Biochemist: The site on this target, an ADP ribosyltransferase domain-containing protein from Thermoanaerobacterium aotearoense, is largely hydrophobic strands and loop, with a few charged and polar groups. How can a minibinder cover that surface while accommodating those groups?

The target sequence is: MMLLVNIDDALNNSIIPENIILFRWVKFNSLEIDKIQINKYFAEKGYVSTNLIPSVPNEIDYNLLFIIKAPKGKRGAIISNISKRTHVNEYEFLLPRNQIFKIIQVVYLKGNKGILLCNLC

The starting binder, our first parent, is: MLELIRVVRRRDEETGIPVVFLVFRDPDGTILAAVIYVDDDDDWVFRELDAEERAELLEWIREQDERQ

Here is the predicted structure of the unmutated complex.
Amino acid sequence: MMLLVNIDDALNNSIIPENIILFRWVKFNSLEIDKIQINKYFAEKGYVSTNLIPSVPNEIDYNLLFIIKAPKGKRGAIISNISKRTHVNEYEFLLPRNQIFKIIQVVYLKGNKGILLCNLC
Amino acid sequence: MLELIRVVRRRDEETGIPVVFLVFRDPDGTILAAVIYVDDDDDWVFRELDAEERAELLEWIREQDERQ
């Protein structure tokens, strides 16, 4: 609990200085892919981990890519995280808890794979 | 089925805005590419690259990979 409070304090003191684009791969249940709808909102209660530098994951379970517009003035913080596998810094961008996103456009959605454009609200 | 093989971020040289490129391979092995960015009206733009744009992107990617 102490660590969680420190993260919340750090994020509350960090503001995105310019409009940025963030990347988030998720493991998405293909049985629910029909529920992806343009203009639908969804909420993330926990901290949302994103990346500033895009990559394609090695694991096939990461099947849905969110490409996120994060506007200037929203809260978030860069966390330098050196990958144990590749030894490359994977510049993580951490968003606060309870963030809401809006699906704007489906770039690709076929089978169990997809790429979505969304806005951090 | 298209396979996403590369995602890269660049900045537009004239505007400085972030621009995202997606590189795909189809089952026949053909390479396709698309560009994504947020325009001046705060709207997402998505379009496929033409052959010249795709060739330039792939050469740029090759050069970046060689620097690493």

Structural biologist: It approaches with side chains from four strands and a loop. Every structure and binding outcome we discuss is a computer prediction, not a measurement.

Biochemist: What does V7M do in the binder's first strand?

Structural biologist: It brings a large predicted gain and becomes the parent. Valine touches only the target's P54, whereas methionine also reaches F23, W25, S55 and L65. Its longer, flexible side chain probably fills nonpolar space that valine leaves empty.

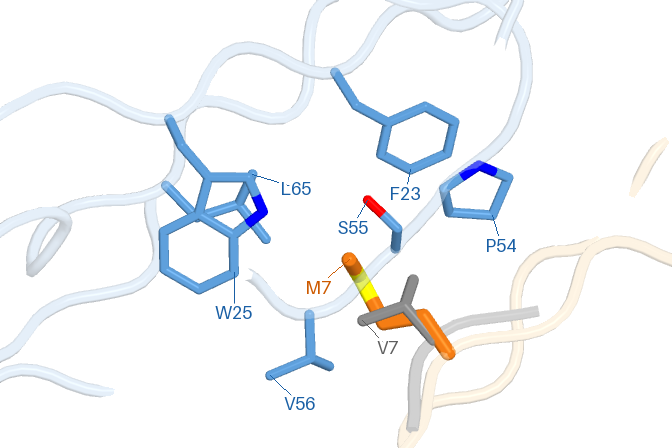
V7M beside target F23, W25, P54, S55, V56 and L65, with the old side chain gray, the new one orange and target residues blue. Each close-up shows one of several predicted models, with close polar atoms joined by dashes; the discussion ignores those that don't recur across predictions.

Biochemist: And W44L, in the fourth strand?

Structural biologist: That candidate ranks far worse. Tryptophan lies against target I21, I67, I68, K69, I104 and L117 and hydrogen-bonds to N119. Leucine loses I67, I68 and that bond, and the binder's D42 gives up its salt bridge to K69 while gaining a hydrogen bond to target N19. Leucine seems too small to stand in for the broad ring.

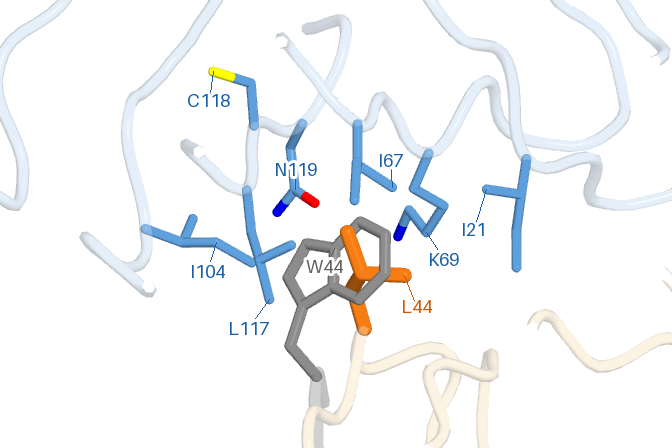
W44L with target I21, I67, K69, I104, L117, C118 and N119.

Biochemist: What about V38T, in the third strand?

Structural biologist: The modelled interaction gets much weaker. Both residues rest against target K69, although the binder's M7 now loses target W25. Threonine has a hydroxyl in place of a methyl, which may suit lysine's hydrocarbon stem poorly, but the contacts hardly explain so large an effect.

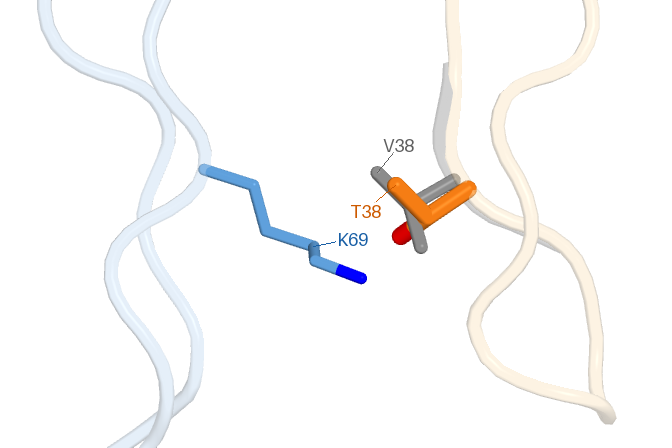
V38T next to target K69.

Biochemist: How does F24I fare in the second strand?

Structural biologist: It is predicted to be very damaging. Phenylalanine meets target I115, while isoleucine finds no lasting contact. The binder shifts, its M7 leaves target W25, and its R9 loses a hydrogen bond to the backbone of target L52. The ring may help seat the whole sheet.

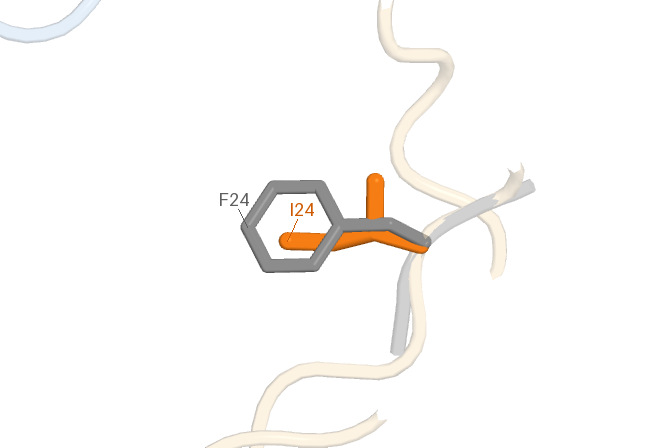
F24I, with the old binder superimposed on the new pose.

Biochemist: And V20N, in the same strand?

Structural biologist: The result is a large predicted loss. Valine touches target I21 and F23, and asparagine keeps only F23. The binder's V38 picks up I21, while M7 loses W25. A polar amide probably pays for shedding water between these hydrophobic residues.

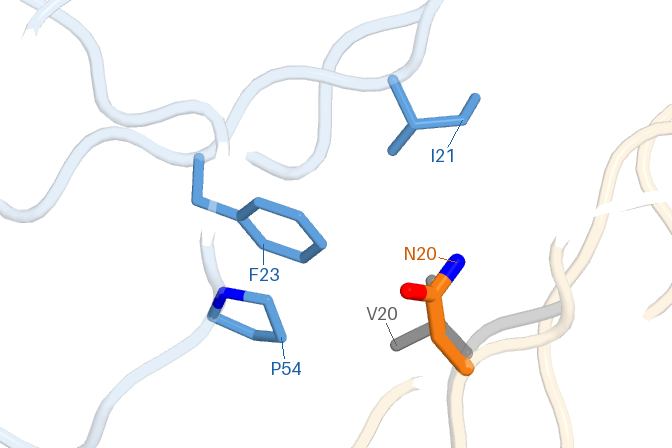
V20N with target I21, F23 and P54.

Biochemist: What happens with F46E, in the fourth strand?

Structural biologist: It ranks far below the parent. Phenylalanine covers target V107, but with glutamate the binder has no reliable placement, so there are no new contacts to read. Putting a charge against a nonpolar patch is a plausible cause.

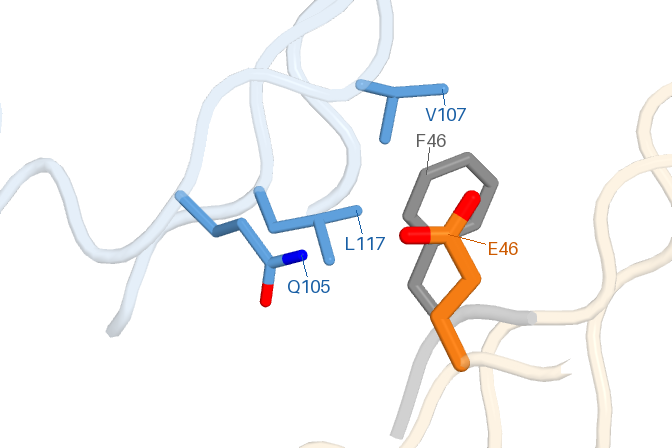
F46E laid onto the parent's pose, near target Q105, V107 and L117.

Biochemist: Back at position 7, what does M7Q give?

Structural biologist: Predicted binding is far weaker. Methionine nestles among target F23, W25, P54, S55 and L65, whereas the glutamine candidate cannot be positioned with confidence. The two have similar reach, which suggests that this spot needs nonpolar character as well as length.

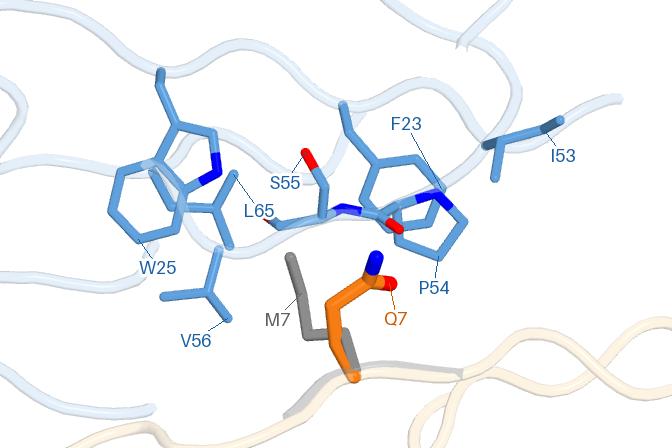
M7Q laid onto the parent's pose, with target F23, W25, I53, P54, S55, V56 and L65.

Biochemist: And P18I, in the second strand?

Structural biologist: That replacement is predicted to do substantial damage. Proline only grazes target I21, while isoleucine meets target Y108 in a different binding arrangement. Proline's backbone constraint may help maintain the parent's arrangement, though its faint contact cannot establish that.

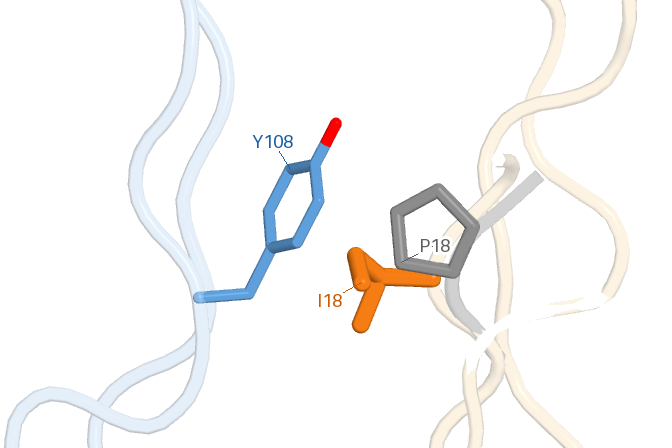
P18I and target Y108, with the old binder superimposed on the new pose.

Biochemist: How about M7F?

Structural biologist: It ranks much worse. Methionine's contacts around target W25 and P54 give way to an uncertain placement of the binder. Phenylalanine is hydrophobic too, but broad and rigid. Taken with valine and glutamine, this suggests a preference for a long, pliable, nonpolar chain.

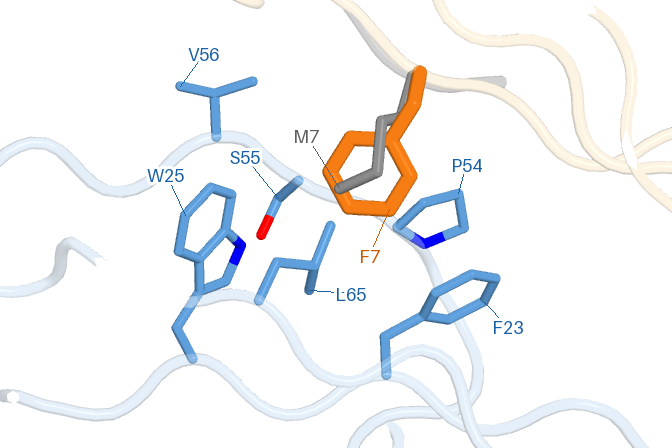
M7F with target F23, W25, P54, S55, V56 and L65.

Biochemist: What does I36W do in the third strand?

Structural biologist: It produces a large predicted loss. Isoleucine sits against target L117, and with tryptophan no dependable complex emerges. There may be too little room for the double ring.

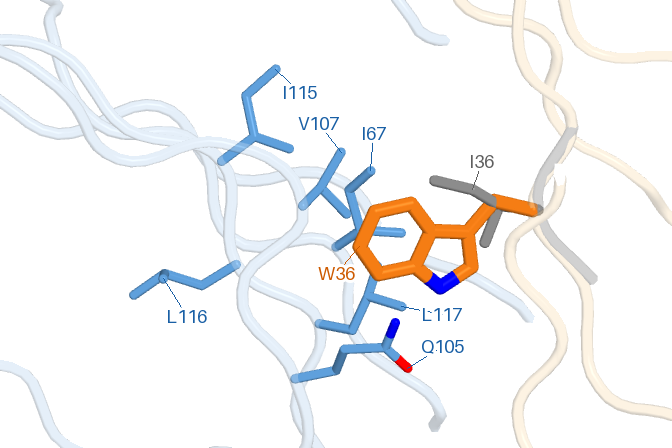
I36W laid onto the parent's pose, with target I67, Q105, V107, I115, L116 and L117.

Biochemist: And L2K, in the loop at the binder's N-terminus?

Structural biologist: It is predicted to be advantageous, and it joins M7 in the new parent. Leucine rests on target Y108 and makes a backbone hydrogen bond to it. Lysine only brushes Y108, while the binder's M1 gains contact with target K110. The loop may settle more easily without leucine, but these contacts offer no clear explanation.

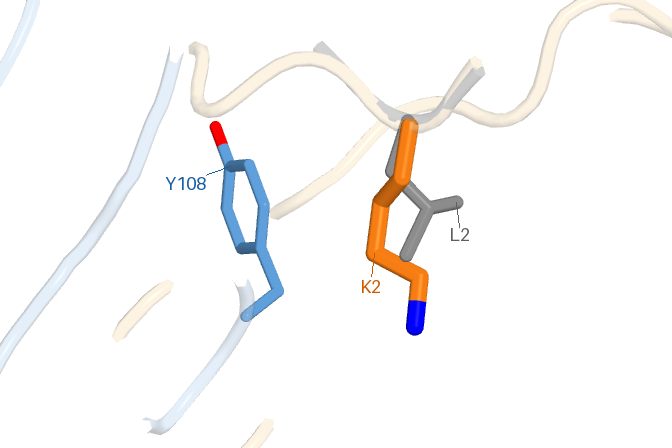
L2K beside target Y108.

Biochemist: What about F24Y?

Structural biologist: The modelled interaction weakens greatly. In this parent, phenylalanine touches target Y108 and I115. Tyrosine holds neither, the binder moves, and its L4 also loses I115. Since isoleucine fares badly too, the site seems to want a ring of this shape without an added hydroxyl.

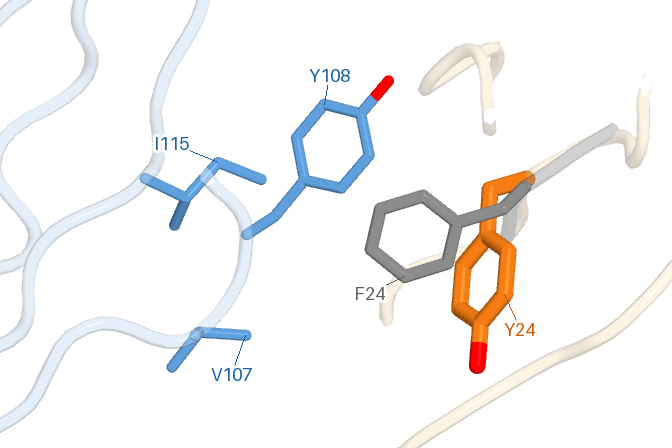
F24Y with target V107, Y108 and I115.

Biochemist: And K2G?

Structural biologist: It is predicted to be tolerated, with essentially no change, so the parent keeps lysine. Both residues just skim target Y108, and the binder's M1 trades target K110 for Y108. Neither lysine's charge nor the K110 contact seems essential, so the earlier gain may come from removing leucine.

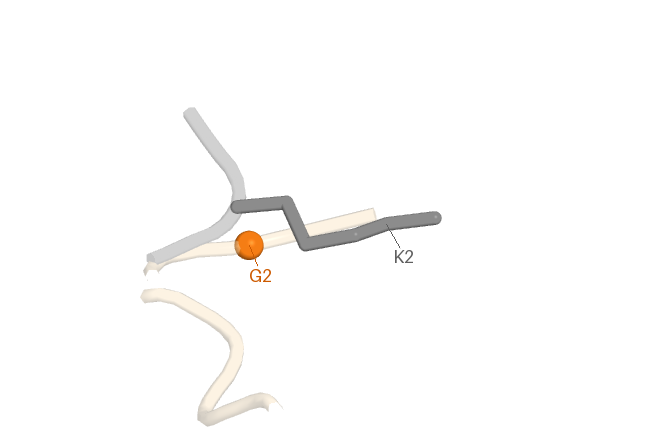
K2G in the binder's N-terminal loop.

Biochemist: How does V20A compare?

Structural biologist: It ranks far worse. Alanine keeps target F23 but loses I21, as asparagine does. The binder's L4 also loses target I115, and M7 loses F23. Position 20 apparently needs enough nonpolar bulk to span I21 and F23.

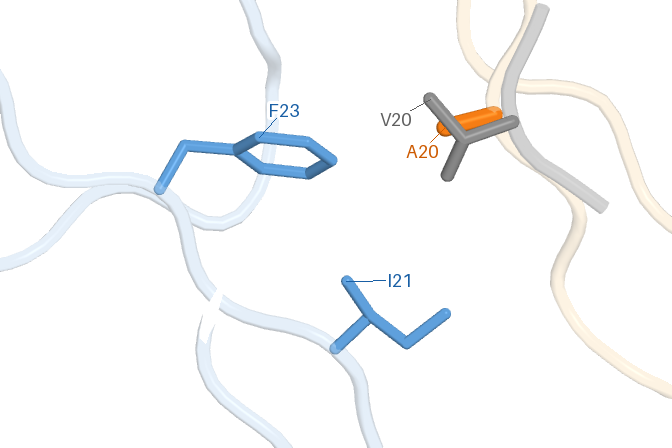
V20A with target I21 and F23.

Biochemist: What does R9I do in the first strand?

Structural biologist: The modelled interaction gets stronger, and this candidate becomes the parent. Arginine touches target P54 and hydrogen-bonds to the L52 backbone. Isoleucine gives up that bond, keeps P54 and adds F23, while the binder's P18 settles against target I21. A compact hydrophobic group probably suits this patch better. L4 loses I115 and M7 loses F23 here too, so those changes alone are unlikely to explain the V20A result.

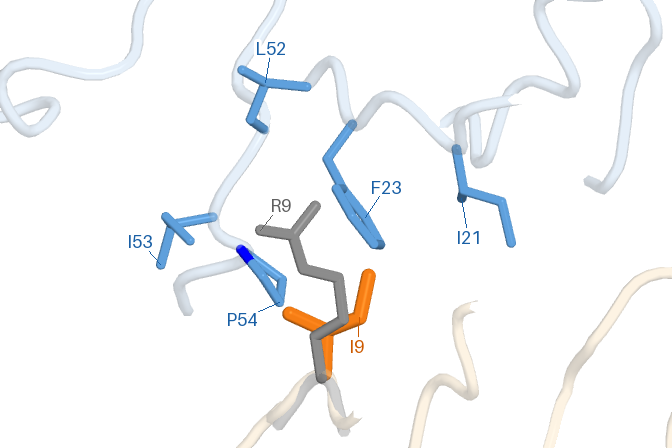
R9I with target I21, F23, L52, I53 and P54.

Biochemist: And D26E, in the second strand?

Structural biologist: It ranks about level with the parent and is not kept. Neither residue makes a persistent target contact, so lengthening the acidic side chain probably changes little at the interface.

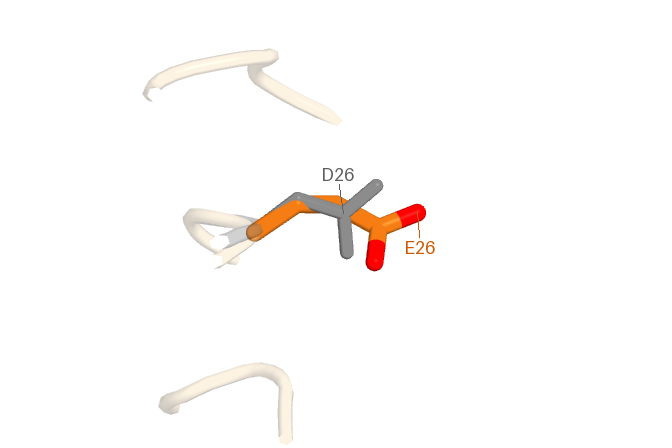
D26E in the binder's second strand.

Biochemist: What about L32G, in the third strand?

Structural biologist: The prediction is essentially unchanged, and leucine stays. Neither residue consistently engages the target, which may explain why a whole side chain is dispensable here.

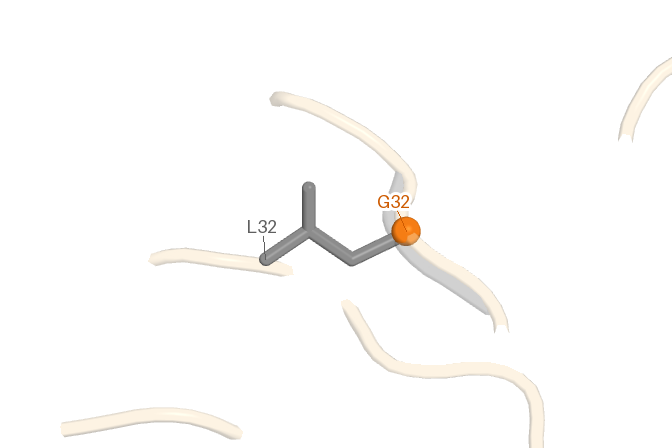
L32G in the binder's third strand.

Biochemist: And R10K, in the first strand?

Structural biologist: It is predicted to be neutral, so arginine remains. The positive charge is preserved, and neither side chain has a regular partner on the target.

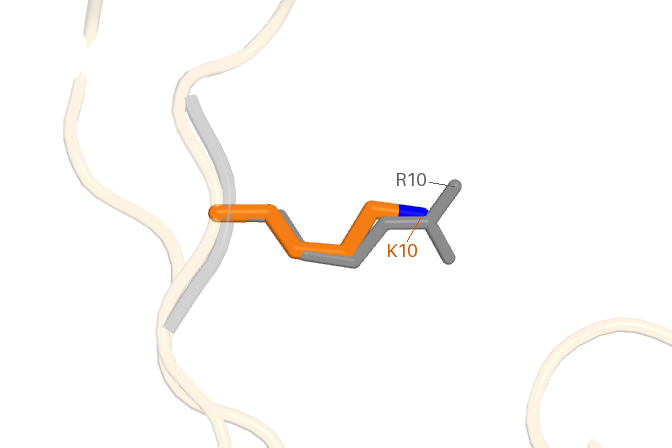
R10K in the binder's first strand.

Biochemist: Which design comes out best overall?

Structural biologist: The one carrying L2K/V7M/R9I, which ranks far better than the start and has a confidently predicted interface. In its final model, K2 does lie against target Y108 with a backbone hydrogen bond, so the loop's contacts vary between models.

Its sequence is: MKELIRMVIRRDEETGIPVVFLVFRDPDGTILAAVIYVDDDDDWVFRELDAEERAELLEWIREQDERQ

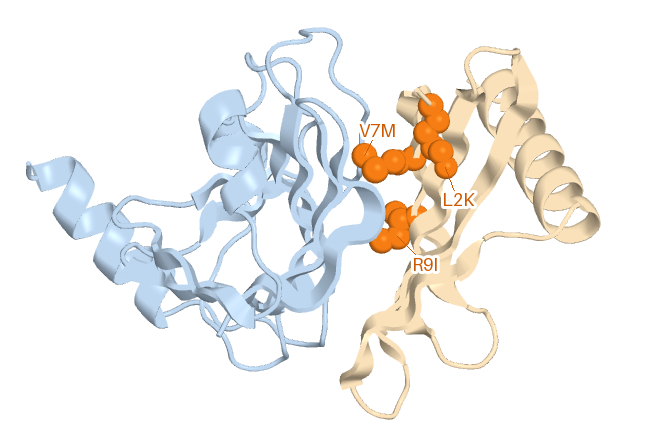
The final complex, with the target pale blue, the binder pale orange and the side chains that differ from the start as orange spheres.

Biochemist: What does this target want from a binder, then?

Structural biologist: The predictions favor closely fitted hydrophobic side chains. They prefer flexible methionine at binder position 7 against target W25, P54 and L65, isoleucine at 9 against F23 and P54, and valine at 20 across I21 and F23. They also favor keeping the binder's F24 on target I115, I36 on L117, V38 on K69 and F46 on V107, with P18 beside I21 and W44 spanning its broad patch and bonding to N119. Salt bridges from binder R11 to target E18 and from D42 to K69 accompany this core, though neither binder residue is varied.

Position 2 does better with lysine or glycine than with leucine, and positions 10, 26 and 32 accept the replacements tried. The predictions argue against polar or charged groups at 7, 20, 24, 38 and 46, smaller side chains at 20, 24 and 44, bulky rings at 7 and 36, and isoleucine in place of proline at 18.